The starting design was a 76-residue minibinder directed at a PIN domain-containing protein from Actinomycetes.

Target sequence: MSDGIVLDHHALLALGRGHRVLSGFIVAAHEDPLYTVIVPALCLAEATRSRPGIATHLAQLPAVEVASIDRIVADTMGRIAASFFPEQGWPILHAAAVSMTTGWEVATLEAKEYHGLGAPLLPVTGA

Starting binder: MLKLKVDLNGEVFEYEDEEAKEKAKEIVEELKKLGVELDPSFDPGVLNAPYVFFFPTLDGEEANLILEIEEEDEDN

Predicted starting complex, target first:
């Protein structure tokens, strides 16, 4: 059974600035082949709006995976959205769906955006 | 003994004691010159913690830097 963490767009915007907790996830994944850092593709797209070039930085971190939206994730996102559509929209739902399918927590600086979605969260403090 | 491990895009350099202190200061100043906004939680005085930085090189390429600052006890 592998372990890992989901980074949403809020975490992506904080990453790469020497953030102590988020940096720890990256290094842990580099040192442990059984530990994965996963980035939902819609969260990457959202982060890119504010931080162009972040996809290139992530590509240079070999232990970081970008999760696409396959049939199972899309179905999960749609089922959640039928009950509640979060204010920030599809990136939040993508992160929640990836978290629910992997069992890994979403690391985020905006945990309130996930209220009521049922995904396990790891709130991260930031600036 | 103070140890500094620097990983620049996968290439690893290691420094000890006074060289580690001098290199750490140099790296922080270079990041600031490159316009990197440092997170408030970044504190080079906090030992045994890794830090990841994203920055553009002078050639405009995107680069990553990982710093690990450790202090090991000496045998008595």
């Amino acid at each position: 059974m592998s372990d890992g963490i989901v980074l949403d767009h809020h975490a992506l915007l904080a990453l790469g600035r020497g953030h102590r907790v988020l940096s720890g996830f990256i290094v842990a994944a580099h040192e442990d082949p059984l530990y994965t850092v996963i980035v939902p593709a819609l969260c990457l797209a959202e982060a890119t709006r504010s931080r162009p070039g972040i996809a290139t930085h992530l590509a240079q971190l070999p232990a970081v995976e970008v999760a696409s939206i396959d049939r199972i994730v899309a179905d999960t996102m749609g089922r959640i959205a039928a009950s509640f559509f979060p204010e920030q929209g599809w990136p939040i739902l993508h992160a929640a769906a990836v978290s629910m399918t992997t069992g890994w927590e979403v690391a985020t600086l905006e945990a309130k955006e996930y209220h009521g979605l049922g995904a396990p969260l790891l709130p991260v403090t930031g600036a | 003994m103070l140890k500094l491990k620097v990983d620049l895009n996968g290439e690893v350099f290691e420094y000890e004691d006074e060289e580690a202190k001098e290199k750490a200061k140099e790296i922080v100043e270079e990041l600031k010159k490159l316009g990197v906004e440092l997170d408030p939680s970044f504190d080079p005085g906090v030992l045994n913690a890794p830090y990841v930085f994203f920055f553009p090189t002078l050639d405009g390429e995107e680069a990553n830097l990982i710093l690990e600052i450790e202090e090991e006890d000496e045998d008595n």

The binder laid the edge of its third strand along a target loop, with V52 and F54 making backbone hydrogen bonds to the target's G16, R17 and G18. A binder loop, including E37 and D39, approached the same stretch, while the fourth strand lay against the target helix bearing H57. All structures and binding changes described here were computed, and none was measured in the laboratory. Each step mutated the incumbent, the best design up to that point.

## Step 1: V52->I, F54->L

Besides their backbone bonds, the binder's V52 touched the target's S23 and I26, and F54 rested against L15, G16, H57 and L61. The variant was predicted to bind far more weakly, and no reliable complex emerged. Both mutations preserved hydrophobicity, which suggests that shape mattered at one or both positions.

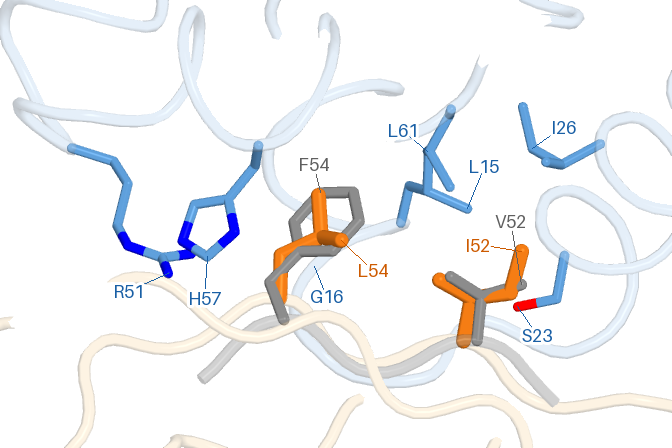
V52->I and F54->L near the target's L15, S23, I26 and H57, with old side chains gray, new ones orange and target residues blue. Here and below, any dashes link polar atoms that lie close in one sampled model; some don't hold up in repeat predictions, and the text doesn't count them.

## Step 2: F42->E, N64->S

The binder's F42 lay against the target's G18, and N64 hydrogen-bonded to the backbone and side chain of H57. The result was a large predicted loss, with the binder's placement uncertain. Serine may be too short to reproduce the asparagine's bonds, although the new charge at 42 could also have contributed.

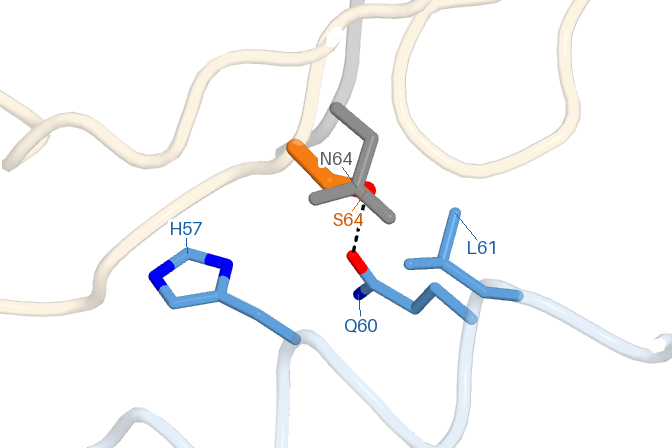
N64->S beside the target's H57, Q60 and L61.

## Step 3: E37->H, F54->M, F55->L, I66->D

The binder's E37 formed a salt bridge with the target's R17, and F54 sat between L15 and H57. F55 only grazed the target's H57, as I66 did V27 and H30. This variant underperformed badly in silico and had no trustworthy pose. Giving up a charge pair and an aromatic contact together may have been too costly.

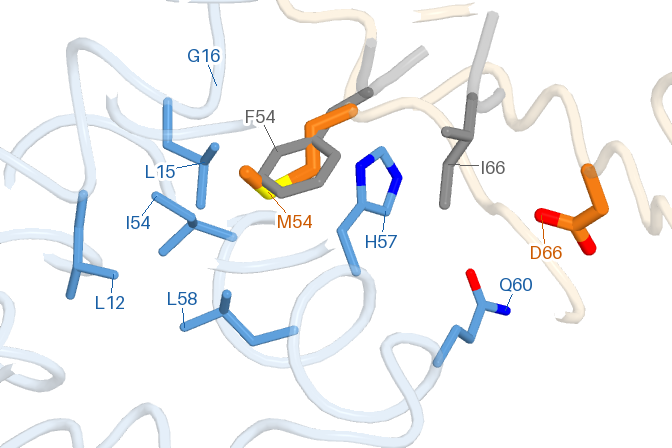
F54->M and I66->D with the target's L15, G16, H57 and Q60.

## Step 4: Y51->G, E62->I

The binder's Y51 covered the target's G18 and R20, while E62 touched T56 and hydrogen-bonded to H57 and Q60. The modelled interaction became much weaker, leaving no dependable structure. Glycine removes the side chain and tends to loosen a strand, a plausible cause, but the isoleucine cannot be cleared.

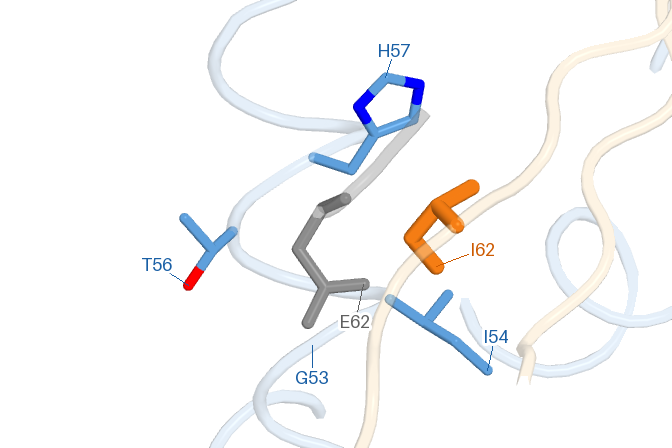
E62->I near the target's G53, T56 and H57.

## Step 5: V52->Q, F54->W

The binder's V52 faced the target's S23 and I26, and F54 faced L15, H57 and L61. Predicted binding weakened. Q52 reached the target's L15 but lost I26 and the backbone bond to R17. W54 gained the target's R51, I54 and L58 but left L61, and the binder's A63 lost its bond to H57. The larger side chains seemingly fitted only at the expense of existing contacts.

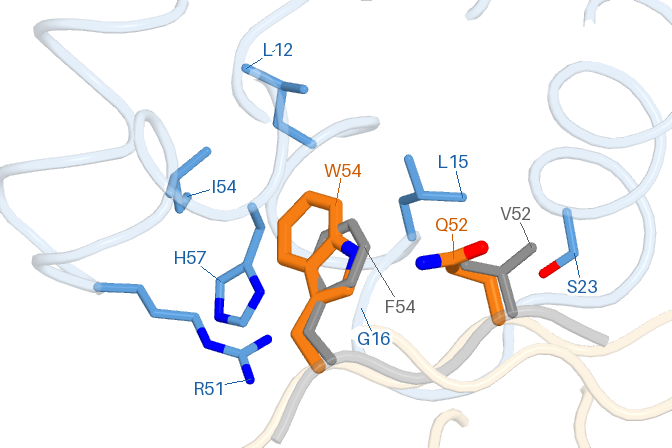
V52->Q and F54->W among the target's L15, S23, R51, I54 and H57.

## Step 6: F42->V, E62->L

The binder's F42 contacted the target's G18, and E62 lay over T56 and H57, hydrogen-bonding to the histidine. The pair gave a predicted gain and became the incumbent.

V42 still touched G18, while L62 gave up the bond to H57 and extended its contact to the target's G53. Elsewhere, the binder's N48 bonded to R20 as S41 let go of it, F54 reached the target's R51, and N64 reached L61. Leucine may cover this helix surface without the cost of partly burying a charge, though valine could share the credit.

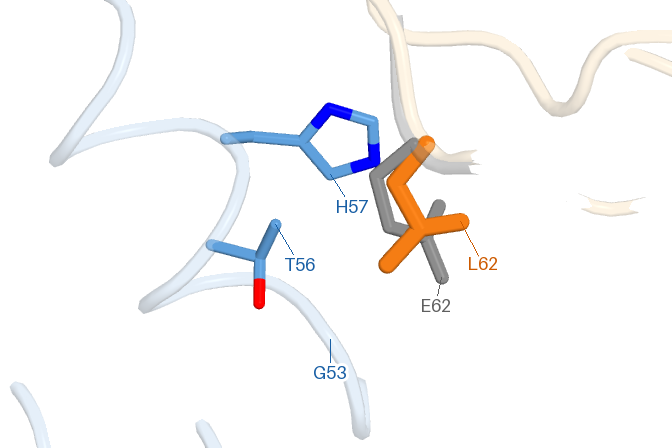
E62->L against the target's G53, T56 and H57.

## Step 7: Y51->E, N64->L

In the new incumbent, Y51 touched the target's G18 and hydrogen-bonded to R20, while N64 bonded to H57 and touched L61. Modelled binding fell sharply, and the binder could not be placed with confidence. A leucine side chain cannot hydrogen-bond to H57, and any attraction between glutamate and R20 apparently did not compensate.

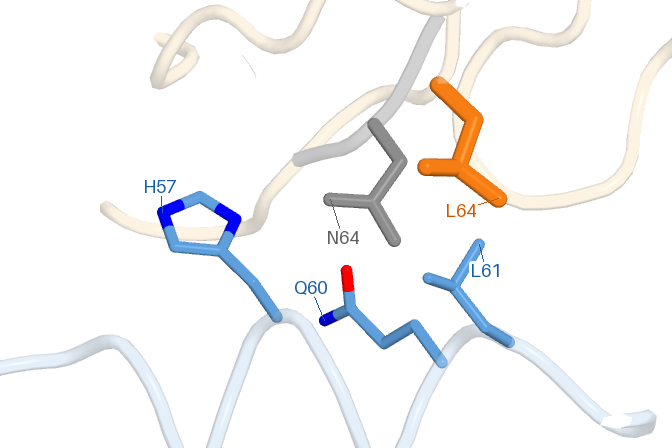
N64->L laid onto the earlier design's pose, near the target's H57, Q60 and L61.

## Step 8: F53->D, N64->E

The binder's F53 lay across the target's R17 and G18, and N64 held H57. A large predicted loss followed, without a credible complex. Aspartate is a poor strand former, and glutamate lacks asparagine's hydrogen-bond donor, so either could have disturbed the interface.

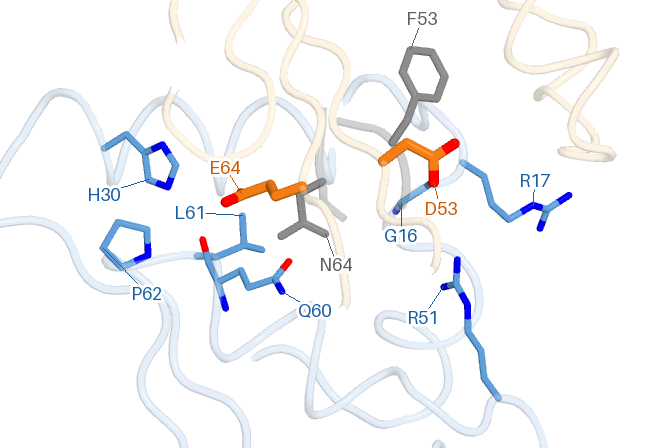
F53->D and N64->E laid onto the earlier design's pose, with the target's G16, R17, Q60 and L61.

## Step 9: Y51->K, F53->L

These binder aromatics flanked the target's G18, with Y51 also bonded to R20 and F53 touching R17. The variant was predicted to bind more weakly. K51 and L53 kept the contacts with G18 and R17, but R20 lost its bonds to positions 51 and 48. Lysine may have been repelled by that arginine, and flat rings may cover a glycine-rich loop better.

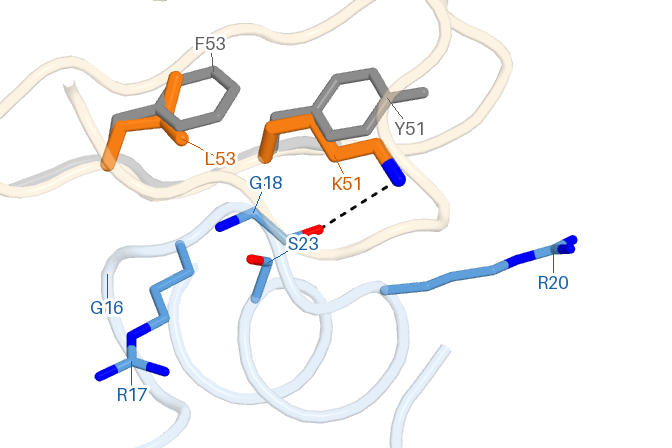
Y51->K and F53->L beside the target's R17, G18 and R20.

## Step 10: P40->Q, A63->G

The binder's P40 touched the target's A127, and the backbone of A63 bonded to H57. The modelled interaction got weaker. Both contacts survived, and only a contact between the binder's F54 and the target's I54 disappeared, so the interface explains little. Both mutations add backbone flexibility, which may have been the cost.

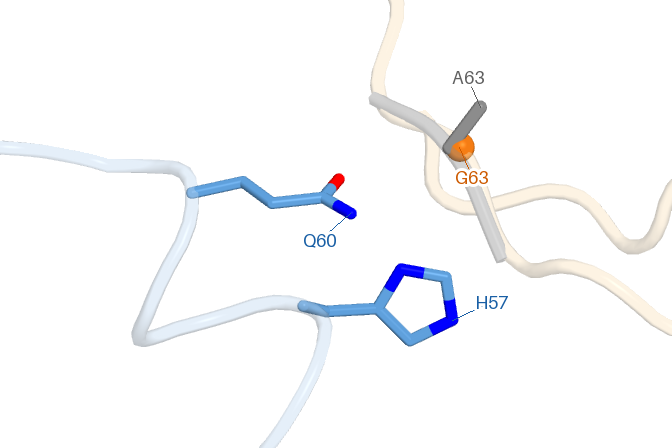
A63->G next to the target's H57 and Q60.

## Step 11: V46->E, V52->R

The binder's V46 brushed the target's R20, whereas V52 bonded to G18 and nestled against S23 and I26. The variant fell far behind the incumbent in silico, with no settled pose. A long, charged arginine probably suited the space around valine poorly, though the glutamate's effect was not separated.

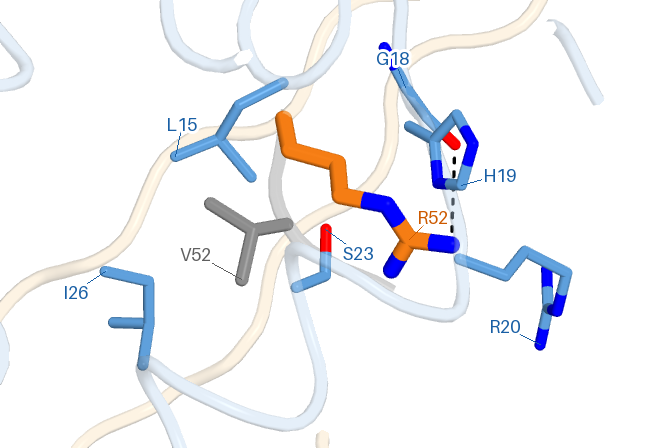
V52->R among the target's L15, G18, S23 and I26.

## Step 12: F53->H, F54->V, L62->N, I66->K

The binder's F53 covered the target's R17 and G18, F54 lay between L15 and H57, and L62 covered G53, T56 and H57. I66 was peripheral, near the target's V27, H30 and L61. Predicted binding dropped steeply, and the complex was unresolved. Every mutation reduced nonpolar surface, so the damage may have been cumulative.

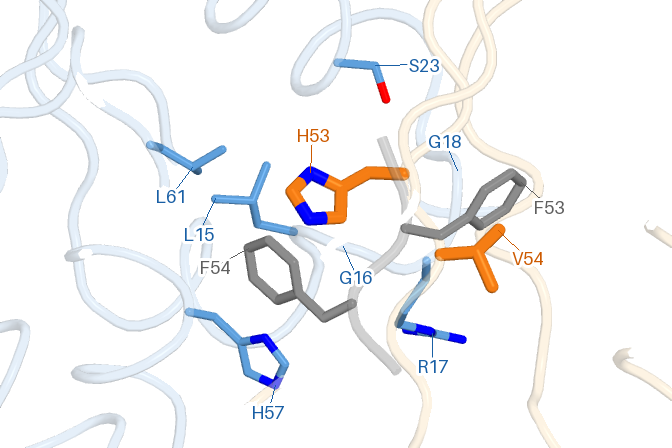
F53->H and F54->V laid onto the earlier design's pose, near the target's L15, R17, G18 and H57.

## Step 13: P50->I, F54->Y

The binder's P50 touched the target's V27, and F54 was surrounded by L15, G16, R51, I54, H57 and L61. The modelled interaction weakened greatly, and no reliable arrangement was found. Tyrosine adds only a hydroxyl, but that group might lack room or a partner in this pocket. The bulkier residue at 50 remained another possible cause.

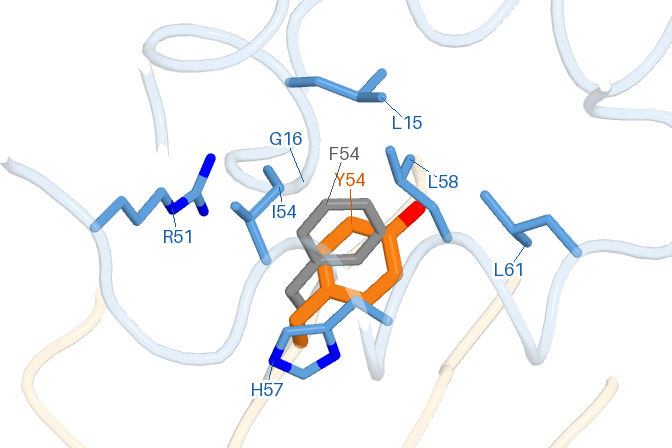
F54->Y laid onto the earlier design's pose, among the target's L15, G16, H57 and L61.

## Step 14: L38->W, L62->A, A63->R, N64->L

The binder's L38 skimmed the target's R17, while L62, A63 and N64 all engaged H57. Together the mutations brought a large predicted loss and an uncertain pose. Shortening residue 62 and removing the amide at 64 probably stripped much of the hold on the target helix, whatever the tryptophan and arginine did.

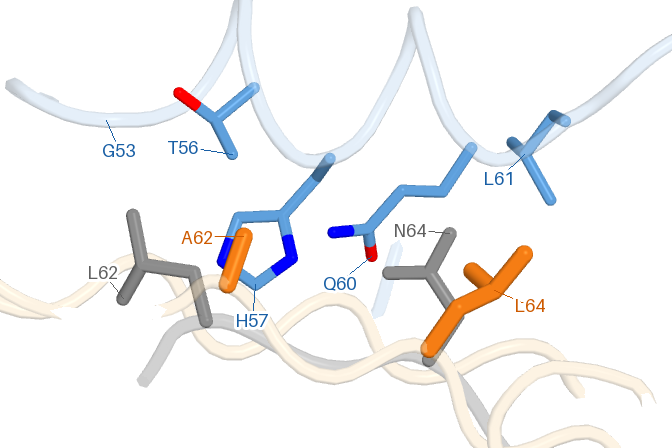
L62->A and N64->L laid onto the earlier design's pose, along the target's T56, H57, Q60 and L61.

## Step 15: L38->I, L62->E

The binder's L38 made marginal contact with the target's R17, and L62, here returned to its original glutamate, covered G53, T56 and H57. The variant underperformed in silico. E62 regained its bond to H57, but the binder's N48, F54 and N64 lost the target's R20, I54 and L61, respectively. Since I38 remained marginal, this supported, without proving, a preference for leucine at 62.

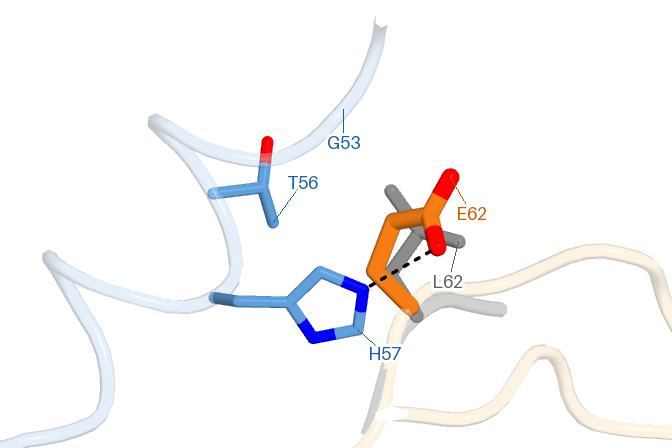
L62->E against the target's G53, T56 and H57.

## Step 16: V12->I, P50->S, P56->Y, T57->D

Of these binder residues, only P50 had a steady target contact, with V27. The variant was predicted to bind more tightly and replaced the incumbent.

S50 retained V27, Y56 just reached the target's P52, and I12 and D57 made no steady contact. The binder's F54 gained L58, although N48 lost R20 and L62 lost G53 and Q60. These contacts do not readily explain the gain. Removing prolines from the third strand may have let it settle better, but no mutation was isolated.

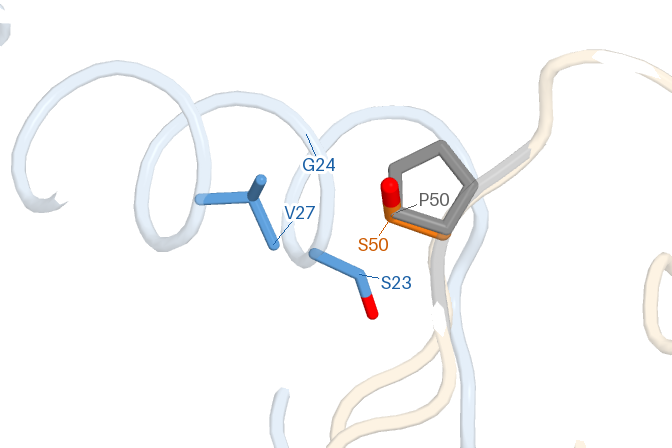
P50->S near the target's S23, G24 and V27.

## Step 17: P44->I, G45->N

Neither of these binder loop residues had a lasting contact with the target. The modelled interaction got stronger, and both mutations were carried forward. The new side chains also stayed clear of the target, but the binder's nearby S41 now rested against R20. The benefit was probably indirect, perhaps through a change in loop shape.

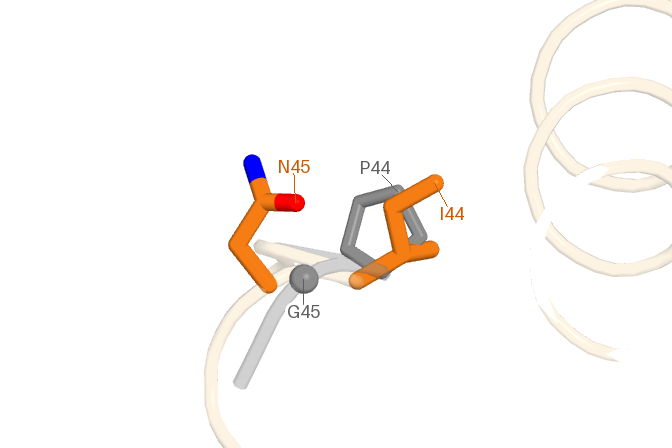
P44->I and G45->N, with no target residue close enough to be drawn.

## Step 18: E37->Y, F54->M

The binder's E37 was paired with the target's R17, and F54 touched L15, G16, H57, L58 and L61. This was a predicted loss. Y37 lay against R17 without a salt bridge, and M54 kept its backbone bond but lost L58 and L61. Methionine seemed to fill the pocket less completely, although the missing charge pair could equally have mattered.

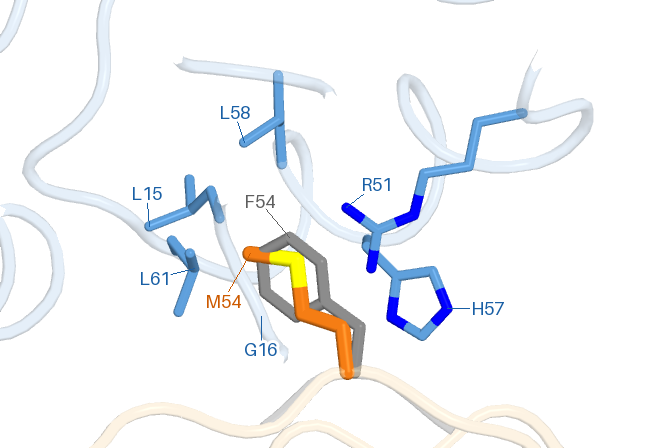
F54->M among the target's L15, G16, H57, L58 and L61.

## Step 19: L38->Y, F54->Y

The binder's L38 lay at the fringe of the target's R17, and F54 occupied the pocket lined by L15, L58 and L61. The variant was expected to bind much more weakly and had no convincing pose. Tyrosine at 54 had now accompanied a large loss with different partner mutations, strengthening the inference that its hydroxyl was unwelcome.

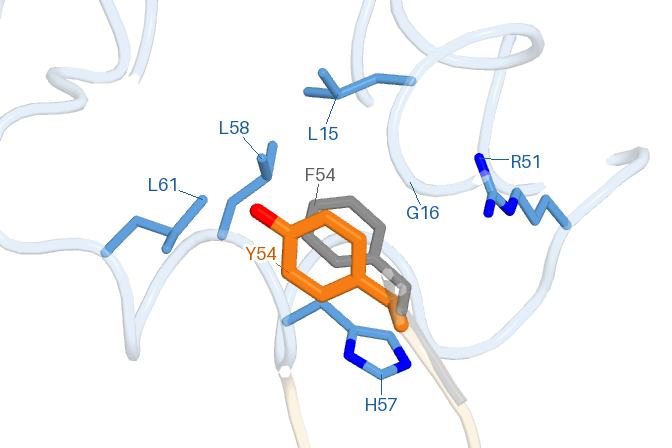
F54->Y laid onto the earlier design's pose, near the target's L15, H57, L58 and L61.

## The resulting design and the target's preferences

The best design came from step 17 and carried V12->I, F42->V, P44->I, G45->N, P50->S, P56->Y, T57->D and E62->L. It had a confidently modelled interface and was predicted to bind far more tightly than the starting design.

Final binder: MLKLKVDLNGEIFEYEDEEAKEKAKEIVEELKKLGVELDPSVDINVLNASYVFFFYDLDGELANLILEIEEEDEDN

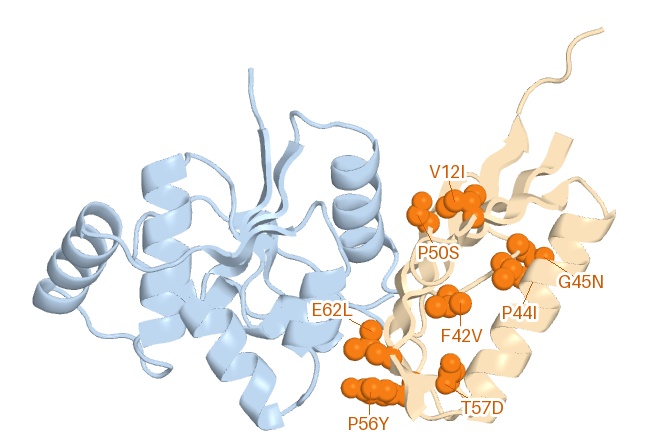
The final complex, with the target pale blue, the binder pale orange and side chains that differ from the start as orange spheres.

The predictions favor a binder strand that hydrogen-bonds along the target's G16 to G18, with a compact valine at 52 against S23 and I26 and phenylalanine at 54 against L15, H57, L58 and L61. Every variant altering either position lost ground, even with chemically similar replacements. Aromatics at binder positions 51 and 53 appear to suit the surface around the target's G18, and glutamate at 37 complements R17. On the target helix, the predictions favor leucine at binder position 62 over T56 and H57, and asparagine at 64 to hydrogen-bond with H57.

Because mutations always came in groups, these preferences are inferences. They argue against resizing binder residues 52 and 54, adding polar groups at 54, replacing the amide at 64, or putting glycine or charges in place of the aromatics at 51 and 53. Apart from position 62, the predicted gains came with mutations at the edge of the interface or beyond it, leaving the central side chains intact.